The target was an Smr domain-containing protein from Actinomycetes, possibly just one domain of the full protein. Its binding site ran along a β-strand and extended onto neighbouring helical and loop residues.

Target sequence: MKLKLDLHDIFNKGHDIDRALRGIMDEAVAKKATLVEIIPGKGSGQLKKRVLRFLDQKDVKQLYHRVEKDSKNFGRLFVHFRWK

Starting minibinder, 65 residues: DPIITLAIVELKSGKIAQVYIRDGRIAVKVYEKGDPDNWPAIYYFALDEEGRREAAEELRSLAAQ

Structure prediction before any mutation:
């Protein structure tokens, strides 16, 4: 099962980015998703850096197995989970 | 938490593989030499015997490429 979070839409609507990030991770755990795709968007990379800081938090990084940067689609991040 | 580096290996590709402990996890980070923020992926393993074996396997796989 794959989940997707497009932060362009959330940011443009003025919604809380941190809440959205927490929400997609909680959903991934609840549904045992294997992959979360996060699209922080274009620009200076500030939103991408914010997402990476979130993923580096101690309680968050314990949830997933691997984080990958998409070299072909700038800004896209893949978060991989392992379930037993 | 402080970073405790366990190994640093230069790969045949010229990239660096760093194995370290932080925040109760073992991490394997591959990055461009001289540019640690330029990394394609970071792998995380449990800080236990199984996690240590898995991290070592990942490092050996990376070093064989």
């Amino acid at each position: 099962m794959k989940l997707k979070l497009d932060l362009h839409d959330i940011f443009n609507k003025g919604h809380d980015i941190d809440r959205a990030l927490r929400g997609i991770m909680d959903e991934a755990v609840a549904k045992k998703a294997t992959l979360v795709e996060i699209i922080p968007g274009k620009g200076s990379g500030q939103l991408k850096k914010r997402v990476l800081r979130f993923l580096d938090q101690k309680d968050v990084k314990q949830l997933y197995h691997r984080v990958e940067k998409d070299s072909k689609n700038f800004g896209r991040l893949f978060v991989h989970f392992r379930w037993k | 938490d402080p970073i405790i580096t366990l190994a640093i290996v230069e790969l045949k590709s010229g990239k660096i593989a760093q194995v370290y402990i932080r925040d109760g996890r073992i991490a394997v980070k591959v990055y461009e030499k001289g540019d640690p923020d330029n990394w394609p992926a970071i792998y995380y393993f449990a800080l236990d015997e199984e996690g240590r074996r898995e991290a070592a396997e990942e490092l050996r796989s990376l070093a064989a490429q």

All structures and binding outcomes here were computed predictions, and none was measured experimentally.

The binder's fourth strand paired with the target strand, with Pro40, Ile42 and Tyr44 making backbone hydrogen bonds to target Lys69, Val67 and His65, respectively. Just before that strand, binder Trp39 lay against target Leu52, Val67 and Lys69. Salt bridges joined binder Asp1, Arg22, Asp23 and Glu54 to target Lys58, Asp56, Lys61 and Arg82, in that order. Each variant was built on, and compared with, the best design so far, called the parent sequence.

## Variant 1: R22H and I42L

With R22H in the second strand and I42L in the fourth, the design was predicted to bind more weakly. His22 lost the arginine's salt bridge to target Asp56 and only grazed Lys61, while Leu42 kept the backbone bond to Val67. The lost charge pair was a plausible cause, though the replacements were not separated here.

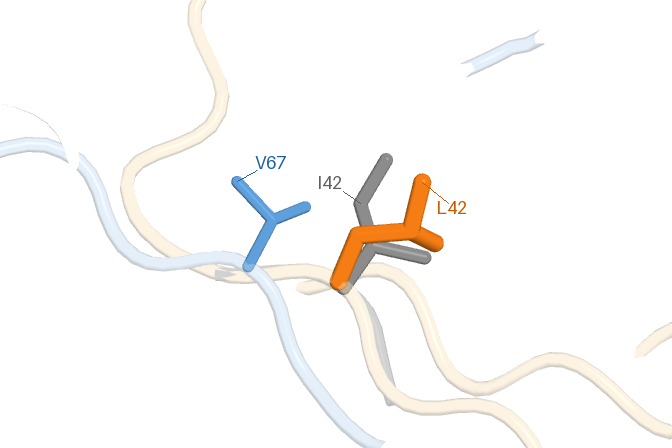
I42L beside target Val67, with the old side chain in gray, the new one in orange and the target in blue. The close-ups each come from a single predicted structure, whose polar contacts are dashed; a bond that most other predictions lack is treated as absent in the text.

## Variant 2: W39Q and A41F

Combining W39Q with A41F gave a variant predicted to bind far more weakly. It could not be placed reliably on the target. In the parent sequence, Trp39 had covered target Leu52, Val67 and Lys69, whereas Ala41 had only brushed Val67 and Glu68. Glutamine seemed a poor substitute for an indole on that largely nonpolar patch, but this pair alone could not assign the blame.

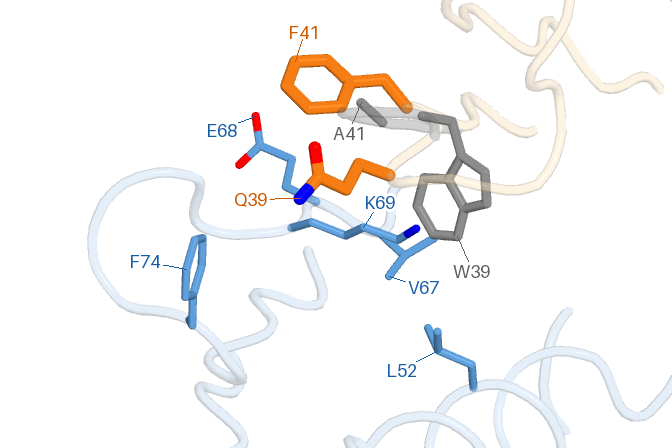
W39Q and A41F laid onto the parent pose, near target Leu52, Val67, Glu68 and Lys69.

## Variant 3: R22L

R22L alone was predicted to bind more weakly. Like histidine, leucine made little contact with target Lys61 and no salt bridge to Asp56. Removing a positive charge from beside Lys61 apparently did not make up for losing the acidic partner.

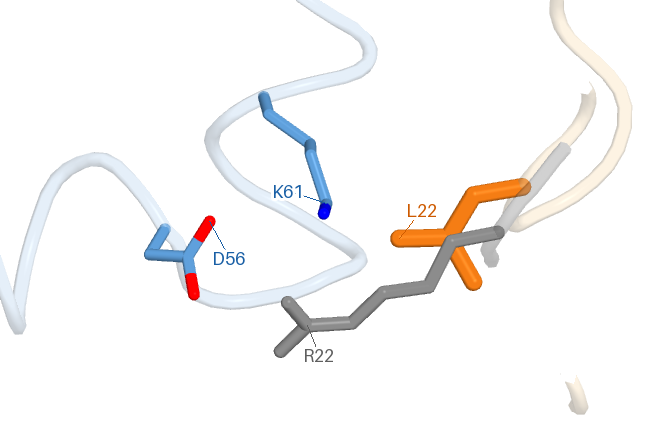
R22L with target Asp56 and Lys61.

## Variant 4: D23T and R25Q

The replacements D23T, in a loop, and R25Q, in the third strand, left predicted binding essentially unchanged. Thr23 still rested on target Lys58 and exchanged the salt bridge to Lys61 for a hydrogen bond. Gln25 kept the bond to the Lys61 backbone and lay against Lys61 and Gln62, while binder Glu50 gained a salt bridge to target Lys84. These exchanges seemed to balance, and the parent sequence was retained.

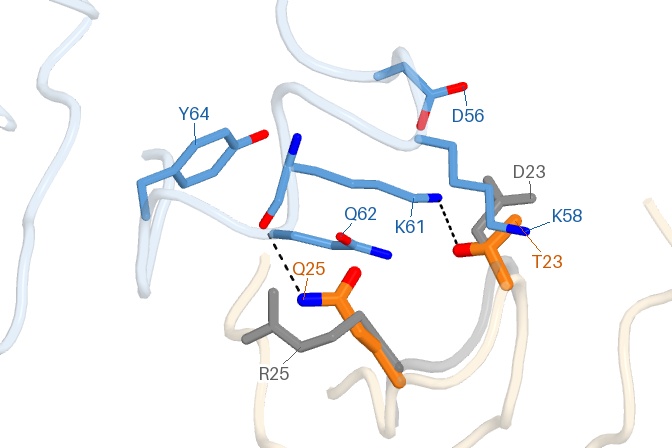
D23T and R25Q among target Lys58, Lys61 and Gln62.

## Variant 5: A41T and A63L

A41T, together with A63L in the binder's helix, was predicted to bind much more weakly. No dependable complex emerged. Ala63 had made no consistent target contact, so any effect there was probably indirect. Threonine put a branched, polar group near target Val67 and Glu68, but either replacement could have been responsible.

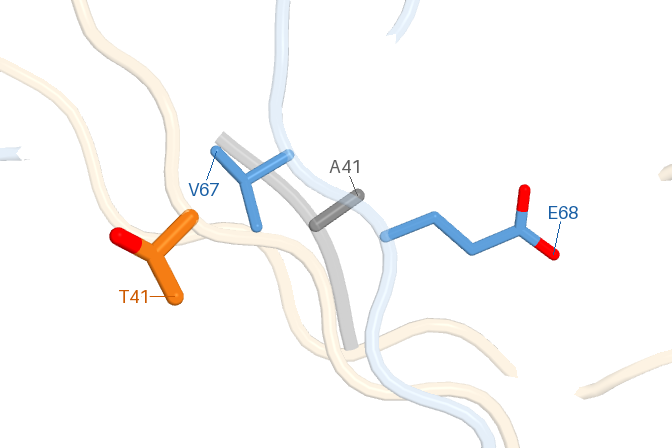
A41T next to target Val67 and Glu68.

## Variant 6: A41E

Carrying only A41E, the binder was predicted to bind far more weakly. Its position on the target became uncertain. In the parent arrangement the new carboxylate would have sat near target Glu68, making charge repulsion a reasonable inference.

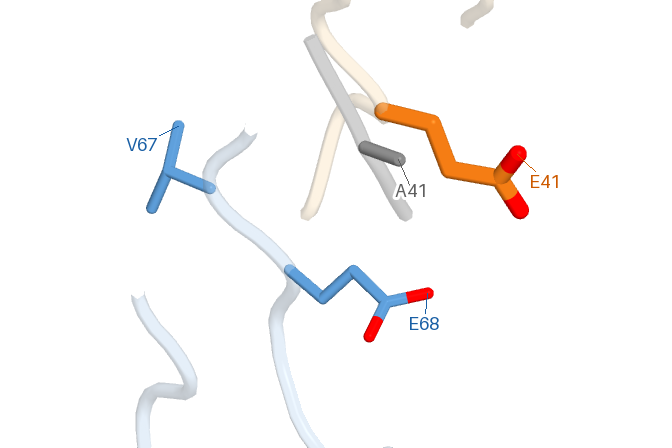
A41E overlaid on the parent pose, with target Val67 and Glu68.

## Variant 7: R25I and I42A

The pair R25I and I42A was also predicted to bind far more weakly, with no well-defined binding mode. Isoleucine could not reproduce the side-chain hydrogen bond from Arg25 to the backbone of target Lys61. Alanine, a poorer strand former than isoleucine, may have loosened the pairing with target Val67. Their separate contributions remained unknown.

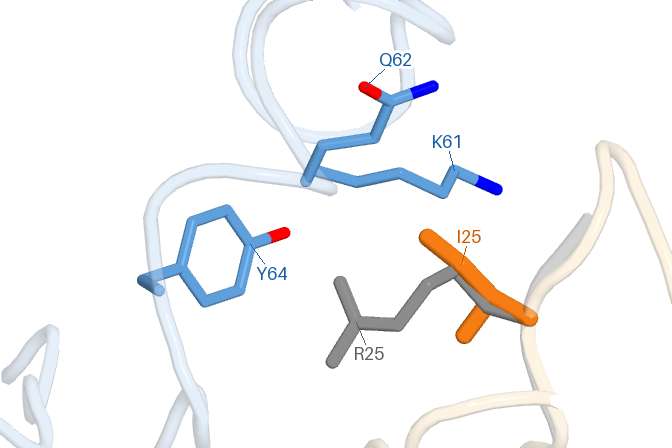
R25I set on the parent pose, beside target Lys61, Gln62 and Tyr64.

## Variant 8: I42D

I42D produced a design predicted to bind much more weakly, and its docking was unresolved. Ile42 had bonded to target Val67 through the backbone, which aspartate could in principle also do. However, aspartate favors strands poorly and is costly to shield from water, so it may have destabilized the paired segment.

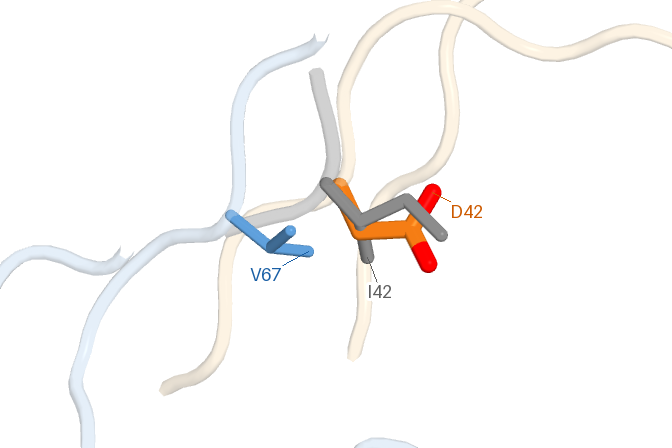
I42D superposed on the parent pose, opposite target Val67.

## Variant 9: A41F

On its own, A41F was predicted to bind more tightly, and it entered the parent sequence. Where alanine had scarcely reached the target, the phenyl ring lay against Glu68. Binder Tyr43 also gained packing against target His65 and a hydrogen bond to Arg66. The ring probably supplied useful surface over the target strand, and its success pointed to W39Q as the likely liability in variant 2.

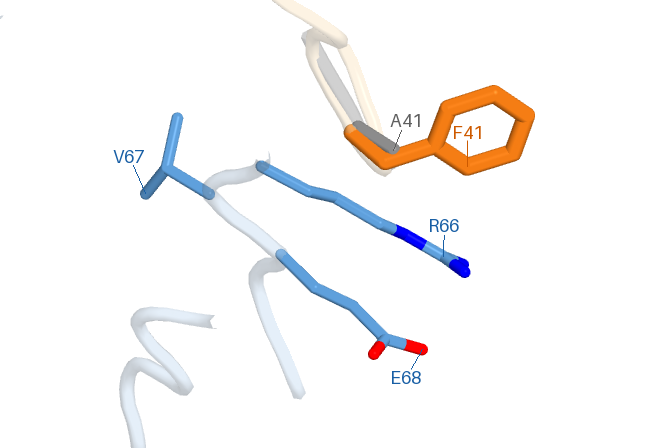
A41F alongside target Arg66, Val67 and Glu68.

## Variant 10: Y43V and Y44F

Adding Y43V and Y44F gave a binder predicted to bind more tightly still, and both were carried forward. Val43 stayed against target His65 and Arg66, although the tyrosine's hydrogen bond was gone. Phe44 preserved the backbone bonds to His65 and the contact with Tyr64, and now also met Lys61. Binder Phe41 extended its packing to target Arg66. Valine's strand preference or a better-seated ring at 44 could have helped, but neither was tested alone.

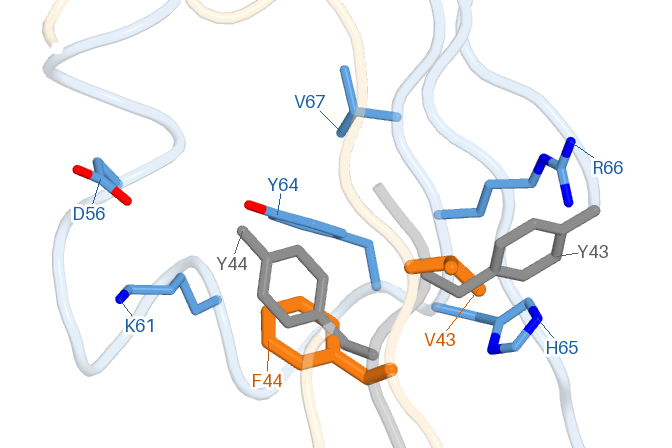
Y43V and Y44F with target Lys61, Tyr64, His65 and Arg66.

## Variant 11: D35L

The loop replacement D35L was predicted to bind far more weakly, leaving no trustworthy placement. Asp35 had no persistent target partner, so the contacts did not explain this. It may have helped shape the loop that presented Trp39.

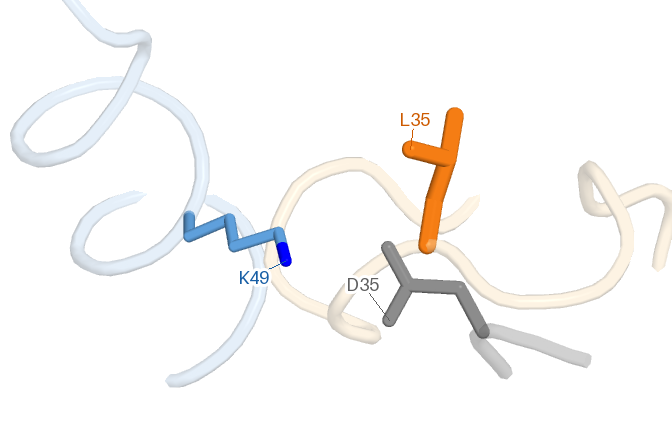
D35L mapped onto the parent pose, with target Lys49.

## Variant 12: N38E

With N38E in the same loop, the variant was predicted to bind much more weakly, and its orientation was unclear. Asn38 had likewise made no steady contact with the target. Asparagine readily adopts turn conformations that glutamate disfavors, but that explanation remained a conjecture.

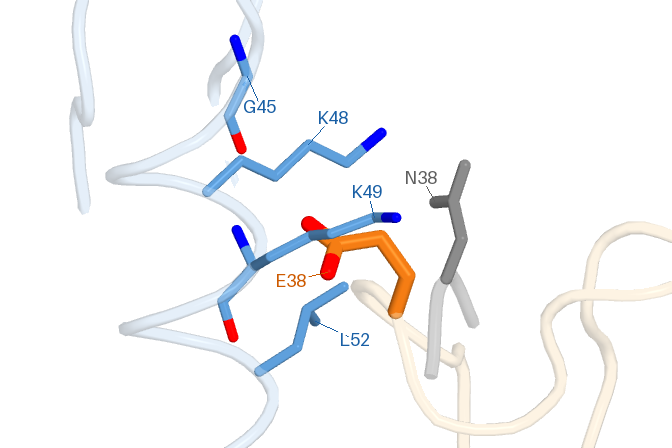
N38E laid onto the parent pose, near target Gly45, Lys48, Lys49 and Leu52.

## Variant 13: F41L

F41L was predicted to bind far more weakly and gave no reliable complex. Phe41 had rested across target Arg66 and Glu68. Hydrophobicity alone seemed insufficient there, perhaps because a branched leucine could not cover those long side chains as a flat ring did.

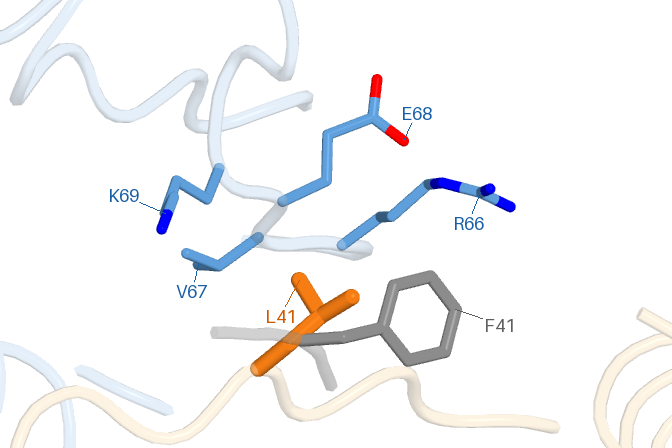
F41L overlaid on the parent pose, along target Arg66 to Lys69.

## Variant 14: F41Q

The polar replacement F41Q was likewise predicted to bind far more weakly. Gln41 still touched target Glu68 but no longer packed against Arg66. This supported the inference that the site preferred a broad aromatic face.

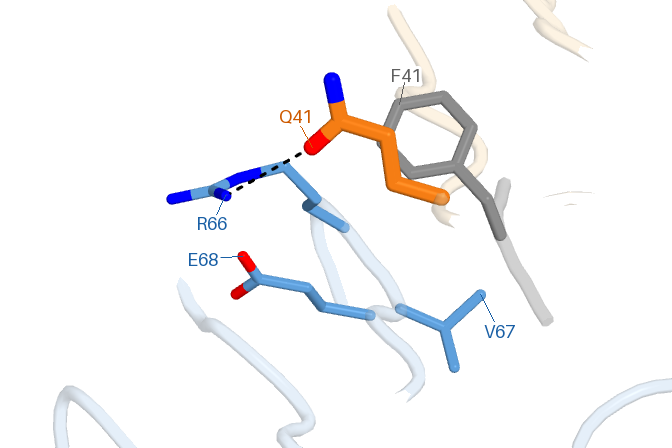
F41Q beside target Arg66, Val67 and Glu68.

## Variant 15: V43E

After V43E, the design was predicted to bind much more weakly, with no convincing docked arrangement. Val43 had packed against target His65 and Arg66. Although an acid might have looked complementary to the arginine, any attraction was apparently outweighed, perhaps by lost nonpolar packing and lower strand propensity.

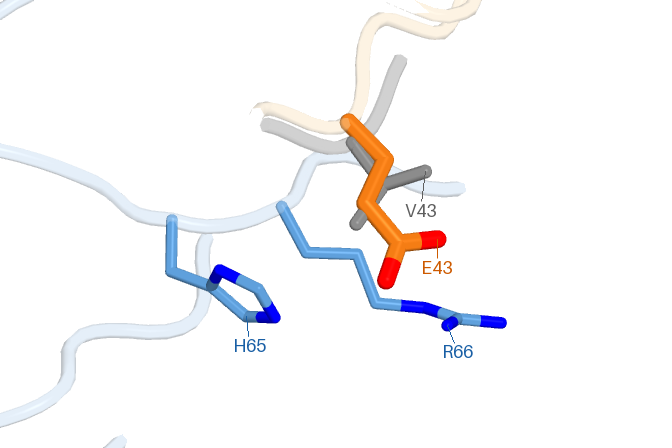
V43E placed on the parent pose, with target His65 and Arg66.

## Variant 16: D35V and F44L

Together, D35V and F44L were predicted to bind far more weakly, and the binder's placement was uncertain. Leucine removed the ring that had lain against target Lys61 and Tyr64. However, a hydrophobic replacement of Asp35 had already been damaging alone, so this variant did not establish a need for an aromatic residue at 44.

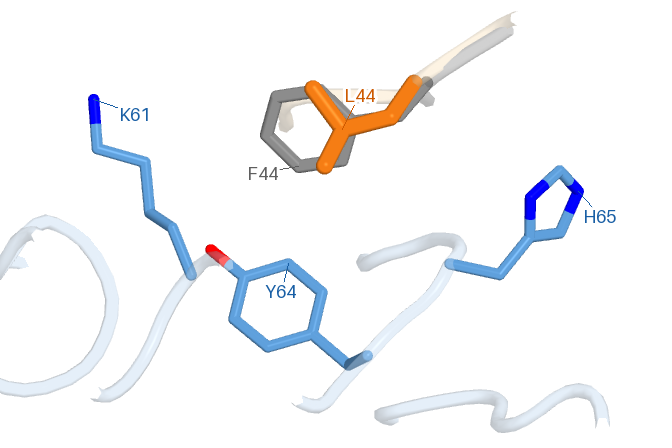
F44L superposed on the parent pose, near target Lys61, Tyr64 and His65.

## Variant 17: P40S

P40S, at the start of the fourth strand, was predicted to bind more tightly and joined the parent sequence. Ser40 kept the backbone hydrogen bond to target Lys69, and neighbouring binder Trp39 gained contact with target Glu68. Releasing proline's backbone constraint may have let the tryptophan settle more fully.

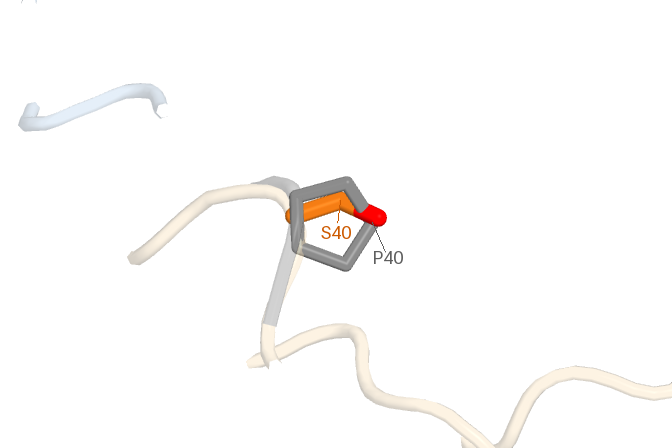
P40S, with the previous binder laid onto the new pose.

## Variant 18: F41Y and E54Q

F41Y with the helix replacement E54Q was predicted to bind more weakly. Tyr41 retained the packing against target Arg66 and Glu68, whereas Gln54 lost the salt bridge to Arg82 and hardly reached it. The contacts pointed toward E54Q, although a cost from the added hydroxyl could not be excluded.

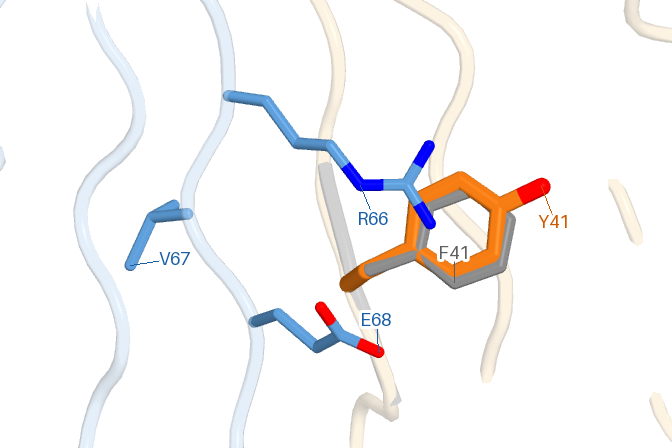
F41Y with target Arg66, Val67 and Glu68.

## The final design

The best design carried A41F, Y43V, Y44F and P40S. It was predicted to bind far more tightly than the starting design, with a confidently modelled interface.

Final sequence: DPIITLAIVELKSGKIAQVYIRDGRIAVKVYEKGDPDNWSFIVFFALDEEGRREAAEELRSLAAQ

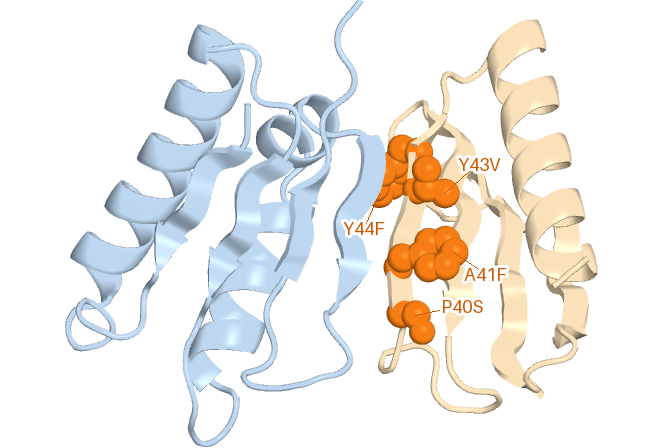
The whole final complex, with the target in pale blue, the binder in pale orange and side chains that differ from the start as orange spheres.

The predictions favored a binder strand paired through positions 40, 42 and 44 with target Lys69, Val67 and His65, and covered by mostly nonpolar side chains. Serine was preferred to proline at 40, and phenylalanine at 41 to alanine, leucine or glutamine. Isoleucine at 42, which finally also packed against target Val67, was never bettered. Val43 and Phe44 were favored as a pair. At either end, binder Trp39 covered the patch around target Leu52, and the untested Phe45 lay against target His65.

Around the strand, the favored design kept acidic residues at binder positions 1, 23 and 54 facing target Lys58, Lys61 and Arg82, though neutral polar residues at 23 and 25 were tolerated together. Arginine was preferred at 22, even though its salt bridge to target Asp56 was absent from the final model. The predictions argued against acids at binder positions 41 to 43, loss of the ring at 41 and probably at 39, and the replacements tried at Asp35 and Asn38, two loop residues that mattered despite having no steady contact with the target.